Biochemist: The target is a TIGR00299 family protein from unclassified Candidatus Altiarchaeales.

Target sequence: MSEKEKIIMLETDLDDCTPEVLSYLMERVMRENALDIQVISAVMKKGRLGFLVRVLVREEDAERISNILMQETGTLGVRVIPVLKRYEAKRELVELEVIVSGEKESVRVKNSGYKLKPEYDDVRRLALKHGLSFRGVLDLVEKSLVDD

Starting minibinder: SELIQLKRERRGNFLIDVYKVIDGDDTFLAAFVRKDNDDSSGRKKRYVFIMADDPDDEDIDDILDMVDEFLDELQ

Folding the sequences together gives this model.
């Protein structure tokens, strides 16, 4: 009985789902507090083309989101696969101040101990606001964090 | 993007690196400012200054002046 959040992977195979239904499903499960969803193209039995759908959820949401999967896709079953353990990298958030023509901006940077990853939304906002390319801002932010 | 180091200067406890940045057809100037010898507790003070399309030698002095003004306000 760990204090840690219990995570469940819900999994189902689809071979008759339209792209429109699949797109809506992805949107809906995330709106319903799923942690993540992946749709994987697969060659199914007898060479049928289909999808493997994986949804990462908190244990308390597993039954509810399984019902959504069945309702929206017509799948007859959802596999419930407990995630036994997650090894997680260290998470530290660093703020970088960027001054563009006298205007102060902030870019948050995630530090895992292995890699520095600028926040996408902050880089995008700075790039759009100041007419800079996304790649240009990203390169500047990454360069600023290197000690040499 | 291509970054070409133009200058490195020190202002008190801060190290300042000035780069010419070539990003496709765009060229601009950036100054990277970090506190020299930050404490080891993991808090690092860093700043990035961006200035001028198609910079010249005067712009290098201008960005350094902006950095100086900013650092004076911190102290």
């Amino acid at each position: 009985m760990s204090e840690k959040e219990k995570i469940i992977m819900l999994e189902t195979d689809l071979d008759d789902c339209t792209p429109e239904v699949l797109s809506y499903l992805m949107e809906r499960v995330m709106r319903e507090n799923a942690l993540d969803i992946q749709v994987i193209s697969a060659v199914m039995k007898k060479g049928r083309l289909g999808f493997l759908v994986r949804v990462l959820v908190r244990e308390e949401d597993a039954e509810r989101i399984s019902n959504i999967l069945m309702q929206e896709t017509g799948t007859l079953g959802v596999r419930v696969i407990p995630v036994l353990k997650r090894y997680e990298a260290k998470r530290e958030l660093v703020e970088l101040e960027v001054i563009v023509s006298g205007e102060k901006e902030s870019v948050r940077v995630k530090n895992s101990g292995y890699k520095l990853k600028p926040e996408y939304d902050d880089v995008r906002r700075l790039a759009l606001k100041h007419g800079l390319s996304f790649r240009g801002v990203l390169d500047l932010v990454e360069k600023s964090l290197v000690d040499d | 993007s291509e970054l070409i180091q133009l200058k490195r200067e020190r202002r008190g406890n801060f190290l300042i690196d000035v780069y010419k940045v070539i990003d496709g057809d765009d060229t601009f100037l950036a100054a990277f400012v970090r506190k020299d010898n930050d404490d080891s507790s993991g808090r690092k003070k860093r700043y990035v200054f961006i200035m001028a399309d198609d910079p010249d030698d005067e712009d290098i002095d201008d960005i350094l002046d902006m950095v100086d003004e900013f650092l004076d306000e911190l102290q």

Structural biologist: Every structure and binding change here is a computational prediction, not an observation.

Biochemist: The first candidate is Y47R/I50W/F70D. On the binder's fourth strand, Tyr47 rests on target Glu97, while Ile50 contacts Val98, Val100 and Leu140 and pairs its backbone with Ile99 and Ser101. The binder's helical Phe70 lies against target Ile99 and Lys104. What happens?

Structural biologist: Predicted binding is reduced. Arg47 forms a salt bridge with target Glu97 but sits near the like-charged Lys104. Trp50 reaches target Leu132 but loses the Ser101 backbone bond, and Asp70 hardly reaches the target. No single substitution can be blamed.

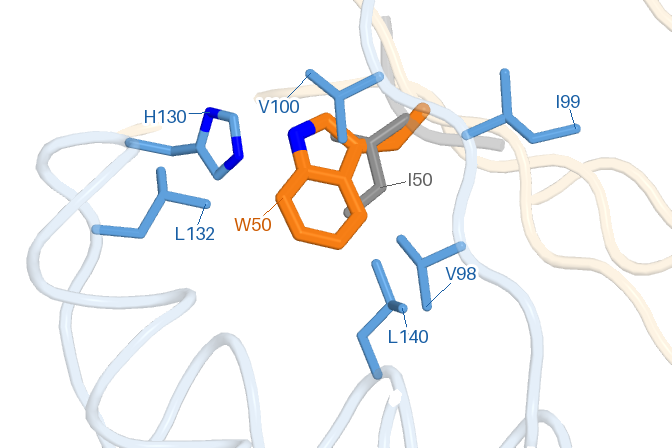
I50W near target Val98, Val100, Leu132 and Leu140, with the old side chain gray, the new one orange and target residues blue. Dashes in these pictures mark polar contacts in a single prediction; the discussion ignores those that don't recur across predictions.

Biochemist: What about Y19E? Tyr19, on the binder's second strand, lies against target Lys143 and hydrogen bonds to it.

Structural biologist: It underperforms the starting design in silico. Glu19 makes a salt bridge with that lysine, which apparently cannot replace a ring lying along its hydrocarbon stem.

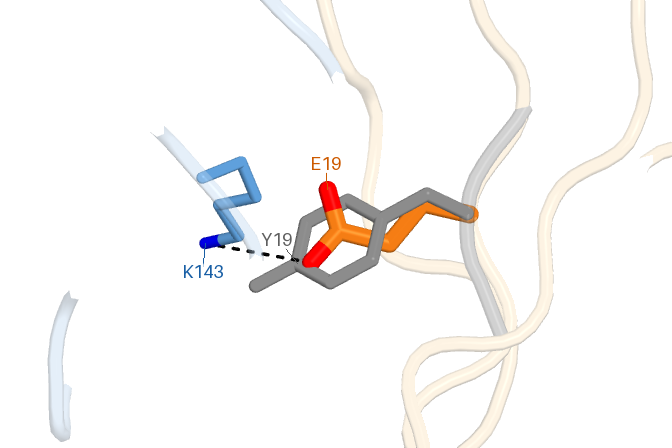
Y19E beside target Lys143.

Biochemist: And I50Y, replacing the isoleucine that sits among target Val98, Val100 and Leu140?

Structural biologist: It is predicted to bind worse, and no reliable bound arrangement emerges. A large ring with a polar tip may fit this hydrophobic patch poorly.

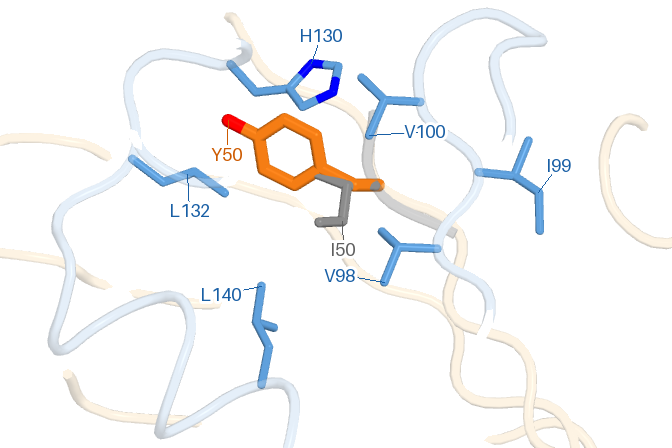
I50Y with target Val98, Val100 and Leu140.

Biochemist: How does F70L fare, given the ring's contacts with target Ile99 and Lys104?

Structural biologist: Predicted binding is essentially unchanged, so the starting design remains the incumbent. Leu70 has no lasting target contact, while binder Lys44 picks up target Glu92 and Val94. The ring seems dispensable.

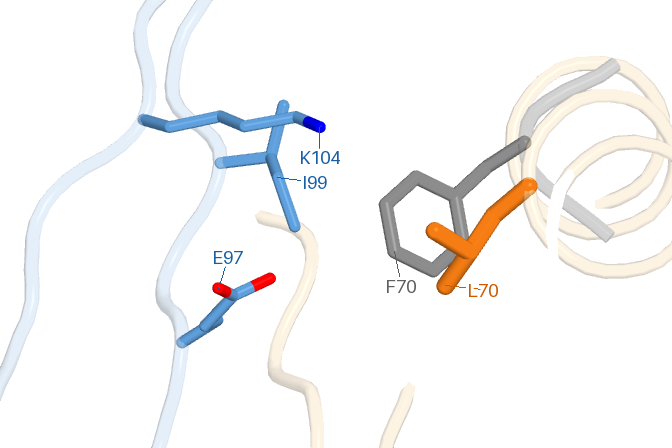
F70L near target Ile99 and Lys104.

Biochemist: R8E reverses a charge on the binder's first strand, where Arg8 forms a salt bridge with target Asp148. Does that matter?

Structural biologist: Predicted affinity holds about level. Glu8 finds no stable partner, suggesting that this bridge to the end of the target chain contributes little.

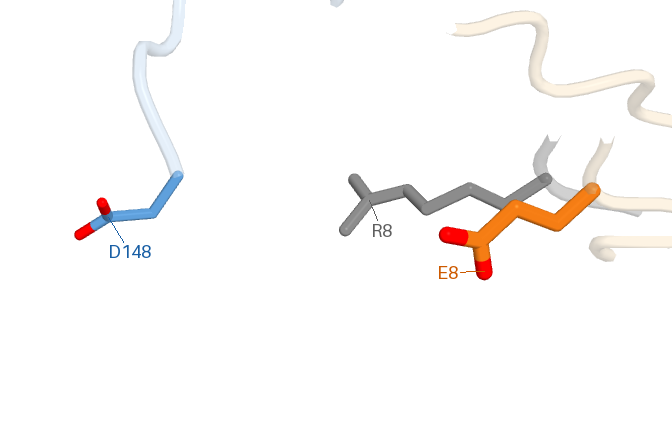
R8E near target Asp148.

Biochemist: Take V48W. Binder Val48, in the fourth strand, touches target Leu96 and Val98 and pairs its backbone with Glu97 and Ile99.

Structural biologist: The substitution is computed to be unfavorable. Trp48 keeps those contacts and adds target Leu140 and Ser144, but binder Phe32 loses target Leu140 and other contacts shift. The bulky ring probably crowds the space between the target's strand and helix.

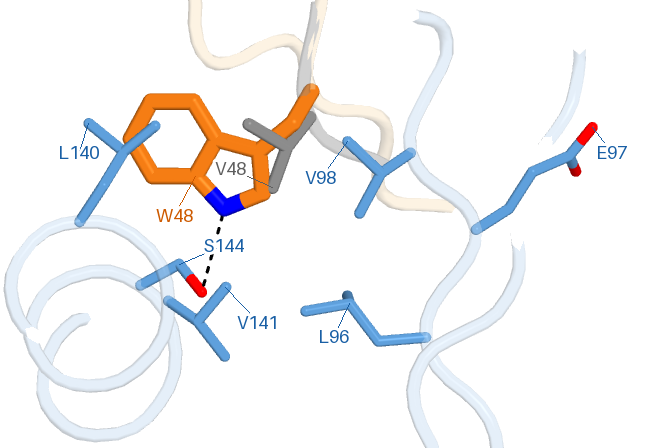
V48W among target Leu96, Val98, Leu140 and Ser144.

Biochemist: What does I50V do to the binder's hold on target Val98, Val100 and Leu140?

Structural biologist: It is predicted to bind about as well, and the incumbent stays. Val50 keeps only target Val100 and the Ile99 backbone bond. This position appears to tolerate a smaller aliphatic side chain better than an aromatic one.

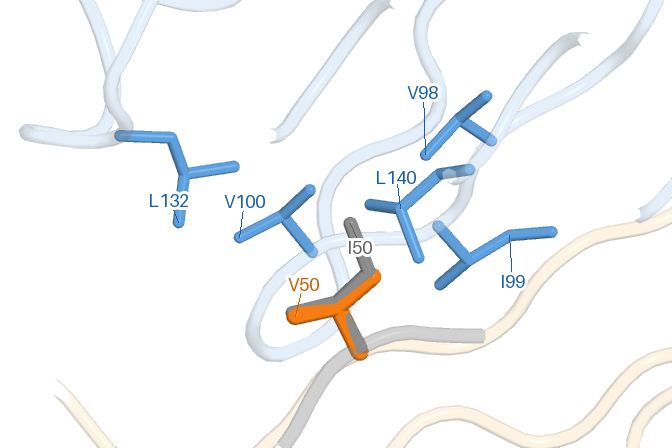
I50V with target Val98, Ile99, Val100 and Leu140.

Biochemist: A52N changes a binder loop residue just past the fourth strand, with no consistent target contact. What is the result?

Structural biologist: Predicted binding is improved, and this becomes the incumbent. Asn52 only grazes target Ser101, His130 and Leu132. An amide could suit that partly polar edge, but such faint contacts do not explain the gain.

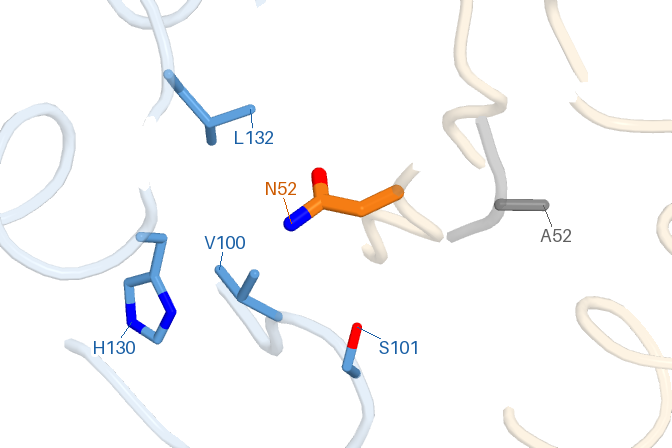
A52N near target Ser101, His130 and Leu132.

Biochemist: On that background comes Y47I/D59Y/F70R. Binder Tyr47 rests on target Glu97, Asp59 sits in a loop with no regular target contact, and Phe70 touches target Ile99 and Lys104.

Structural biologist: This candidate outperforms the incumbent in silico, so all three substitutions carry forward. Ile47 still touches target Glu97, and Tyr59 stays off the interface. Arg70 lies on target Ile99 and forms a salt bridge with Glu97, despite the nearby positive Lys104. That bridge may help, but no candidate isolates it. Binder Tyr19 also loses its hydrogen bond, hinting that its packing matters more.

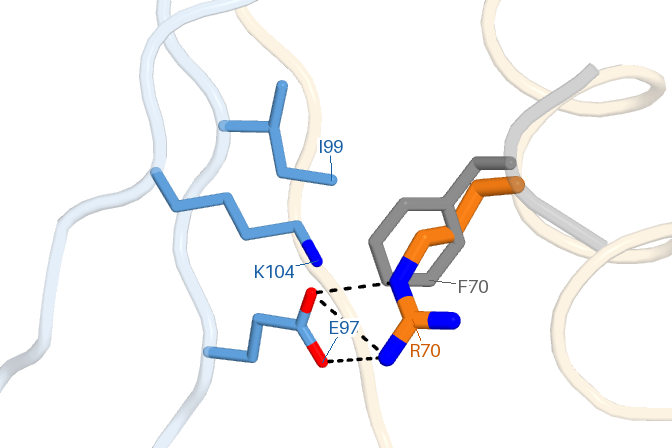
F70R with target Glu97, Ile99 and Lys104.

Biochemist: What of M51L, where the binder's fourth-strand methionine just brushes target Ser101?

Structural biologist: Predicted binding hardly moves, and methionine stays. Leu51 brushes the same serine, so neither side chain seems to offer the target much.

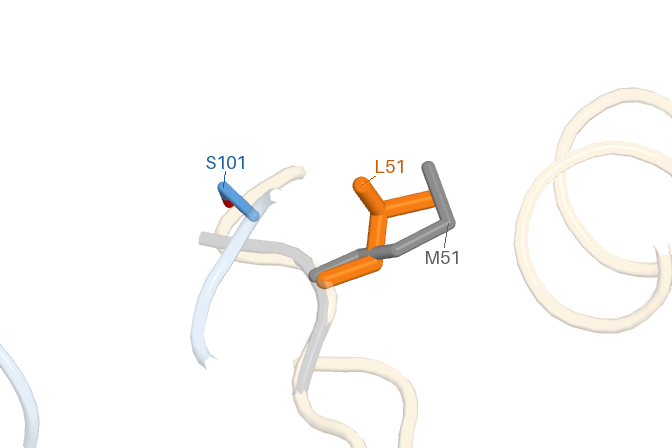
M51L beside target Ser101.

Biochemist: F32I falls on the binder's third strand. In the incumbent, Phe32 contacts Lys143 and Ser144 on the target helix.

Structural biologist: Predicted affinity rises, making this the new incumbent. Ile32 keeps both contacts and also reaches target Leu140. Binder Leu3 joins it on that leucine, and binder Arg34 hydrogen bonds to the backbone of target Lys143 and Val146. The compact, branched side chain plausibly lets the sheet settle more snugly against the helix.

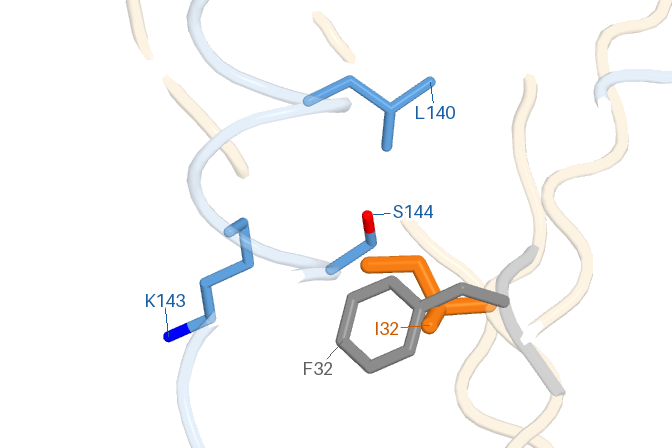
F32I against target Leu140, Lys143 and Ser144.

Biochemist: How about N52A? In this incumbent, binder Asn52 touches target Leu132 and hydrogen bonds to the His130 backbone, while its own backbone bonds to Ser101.

Structural biologist: The reversal is computed to be roughly neutral, and asparagine is retained. Ala52 keeps only the bond to target Ser101. The amide therefore looks unnecessary in this background, whatever it contributed earlier.

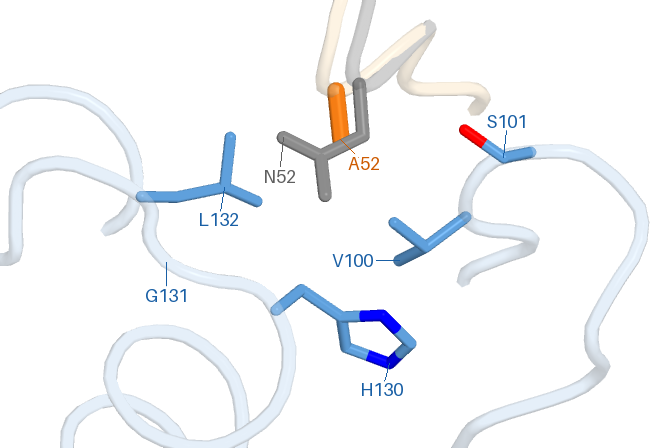
N52A near target Ser101, His130 and Leu132.

Biochemist: R43K alters a binder loop arginine that forms a salt bridge with target Glu92. Any effect?

Structural biologist: Predicted binding is about the same. Lys43 scarcely reaches the glutamate, so that bridge is probably expendable.

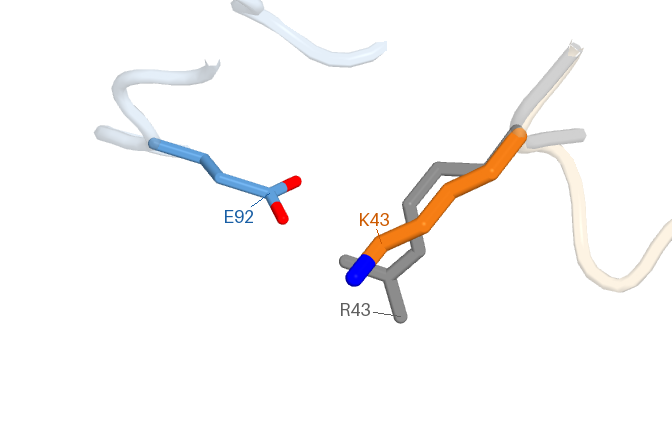
R43K near target Glu92.

Biochemist: And R8K, at the binder arginine paired with target Asp148?

Structural biologist: It performs on a par with the incumbent in silico. Lys8 keeps the charge but holds no lasting contact. Together with R8E, this suggests that charge here matters little.

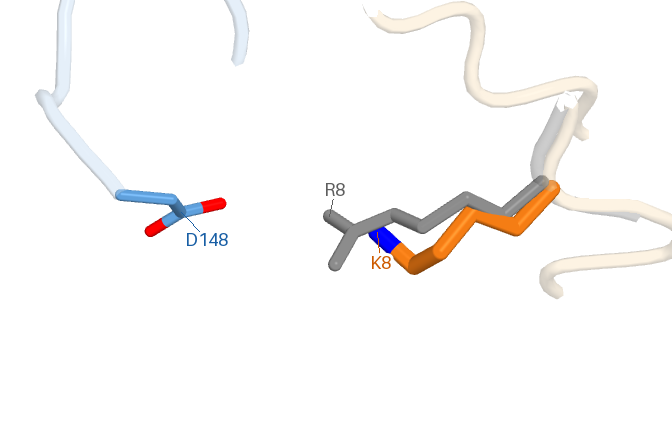
R8K near target Asp148.

Biochemist: N52Q lengthens the binder amide that meets target His130 and Leu132, beside the backbone bond to Ser101.

Structural biologist: Predicted affinity is similar, so the incumbent stands. Gln52 keeps the hydrogen bonds, adds another to target Ser101 and trades Leu132 for Val100. Alanine, asparagine and glutamine all share the backbone bond, which may be what counts now.

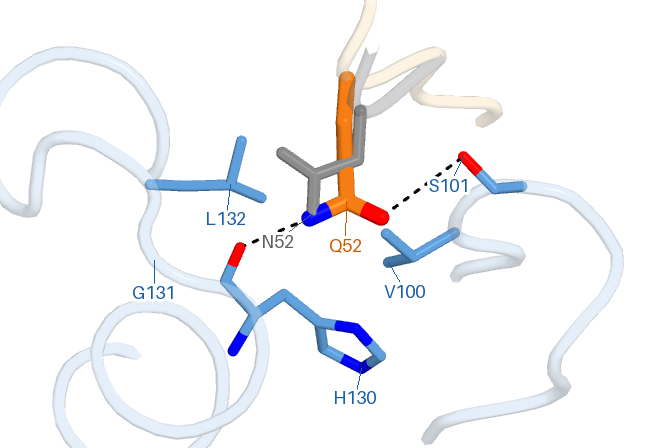
N52Q with target Val100, Ser101, His130 and Leu132.

Biochemist: Consider D17N/R43H/F49I. The binder's second-strand Asp17 sits near the like-charged target Asp148, Arg43 pairs with target Glu92, and fourth-strand Phe49 lies on target Ile99.

Structural biologist: Predicted binding is effectively unchanged, and none is kept. Asn17 hydrogen bonds to target Asp148, His43 gives up the bridge and skims target Val94, and Ile49 still covers target Ile99. The effects may each be small, or they may cancel.

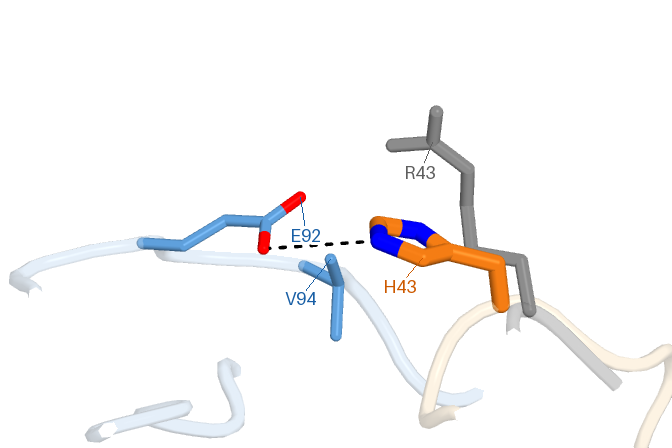
R43H near target Glu92 and Val94.

Biochemist: What about S1H/D26N/R46H? Binder Ser1 touches target Arg135 and hydrogen bonds to Asp139, and third-strand Asp26 touches target Ser133. Fourth-strand Arg46 lies on target Leu145, bonds to the Ser144 and Leu145 backbone, and forms a salt bridge with Asp147.

Structural biologist: This candidate is predicted to bind worse and is dropped. His1 loses a backbone bond to target Asp139 but keeps another hydrogen bond, and Asn26 still touches target Ser133. His46 retains only the bond to target Ser144. A long, positive arginine suits the exposed carbonyls at a helix end, so its loss is a plausible cause, though not an isolated one.

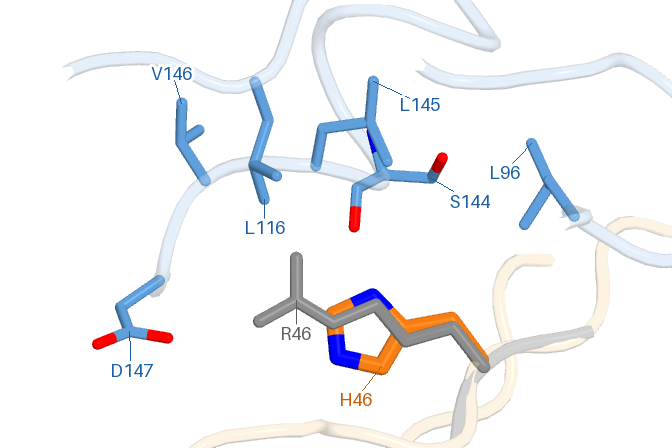
R46H near target Ser144, Leu145 and Asp147.

Biochemist: Which design is best overall?

Structural biologist: The one carrying F32I/Y47I/A52N/D59Y/F70R. It is predicted to bind far better than the start, with a confidently modelled interface.

Its sequence: SELIQLKRERRGNFLIDVYKVIDGDDTFLAAIVRKDNDDSSGRKKRIVFIMNDDPDDEYIDDILDMVDERLDELQ

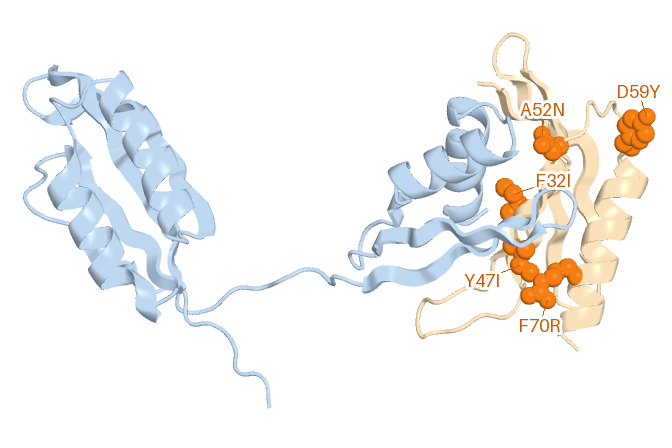
The whole final complex, with the target pale blue, the binder pale orange and side chains that differ from the start as orange spheres.

Biochemist: So what does this target want from a binder?

Structural biologist: The predictions favor a strand that pairs with the backbone of target Glu97, Ile99 and Ser101, within a sheet that covers the helix around Leu140. Binder positions 32, 48 and 50 do best with compact aliphatic side chains: isoleucine at 32, valine at 48, and isoleucine or valine at 50. They face the hydrophobic surface formed by target Leu96, Val98, Val100 and Leu140.

Around that core, the predictions favor keeping binder Tyr19 against target Lys143. More tentatively, they favor Arg46 at the end of the target helix and Arg70 beside target Glu97, both judged only in combined substitutions. Binder positions 8, 43, 51 and, in the final background, 52 tolerate the alternatives tried. They argue against bulky aromatics at 48 or 50, and against trading the packing at 19 for a salt bridge.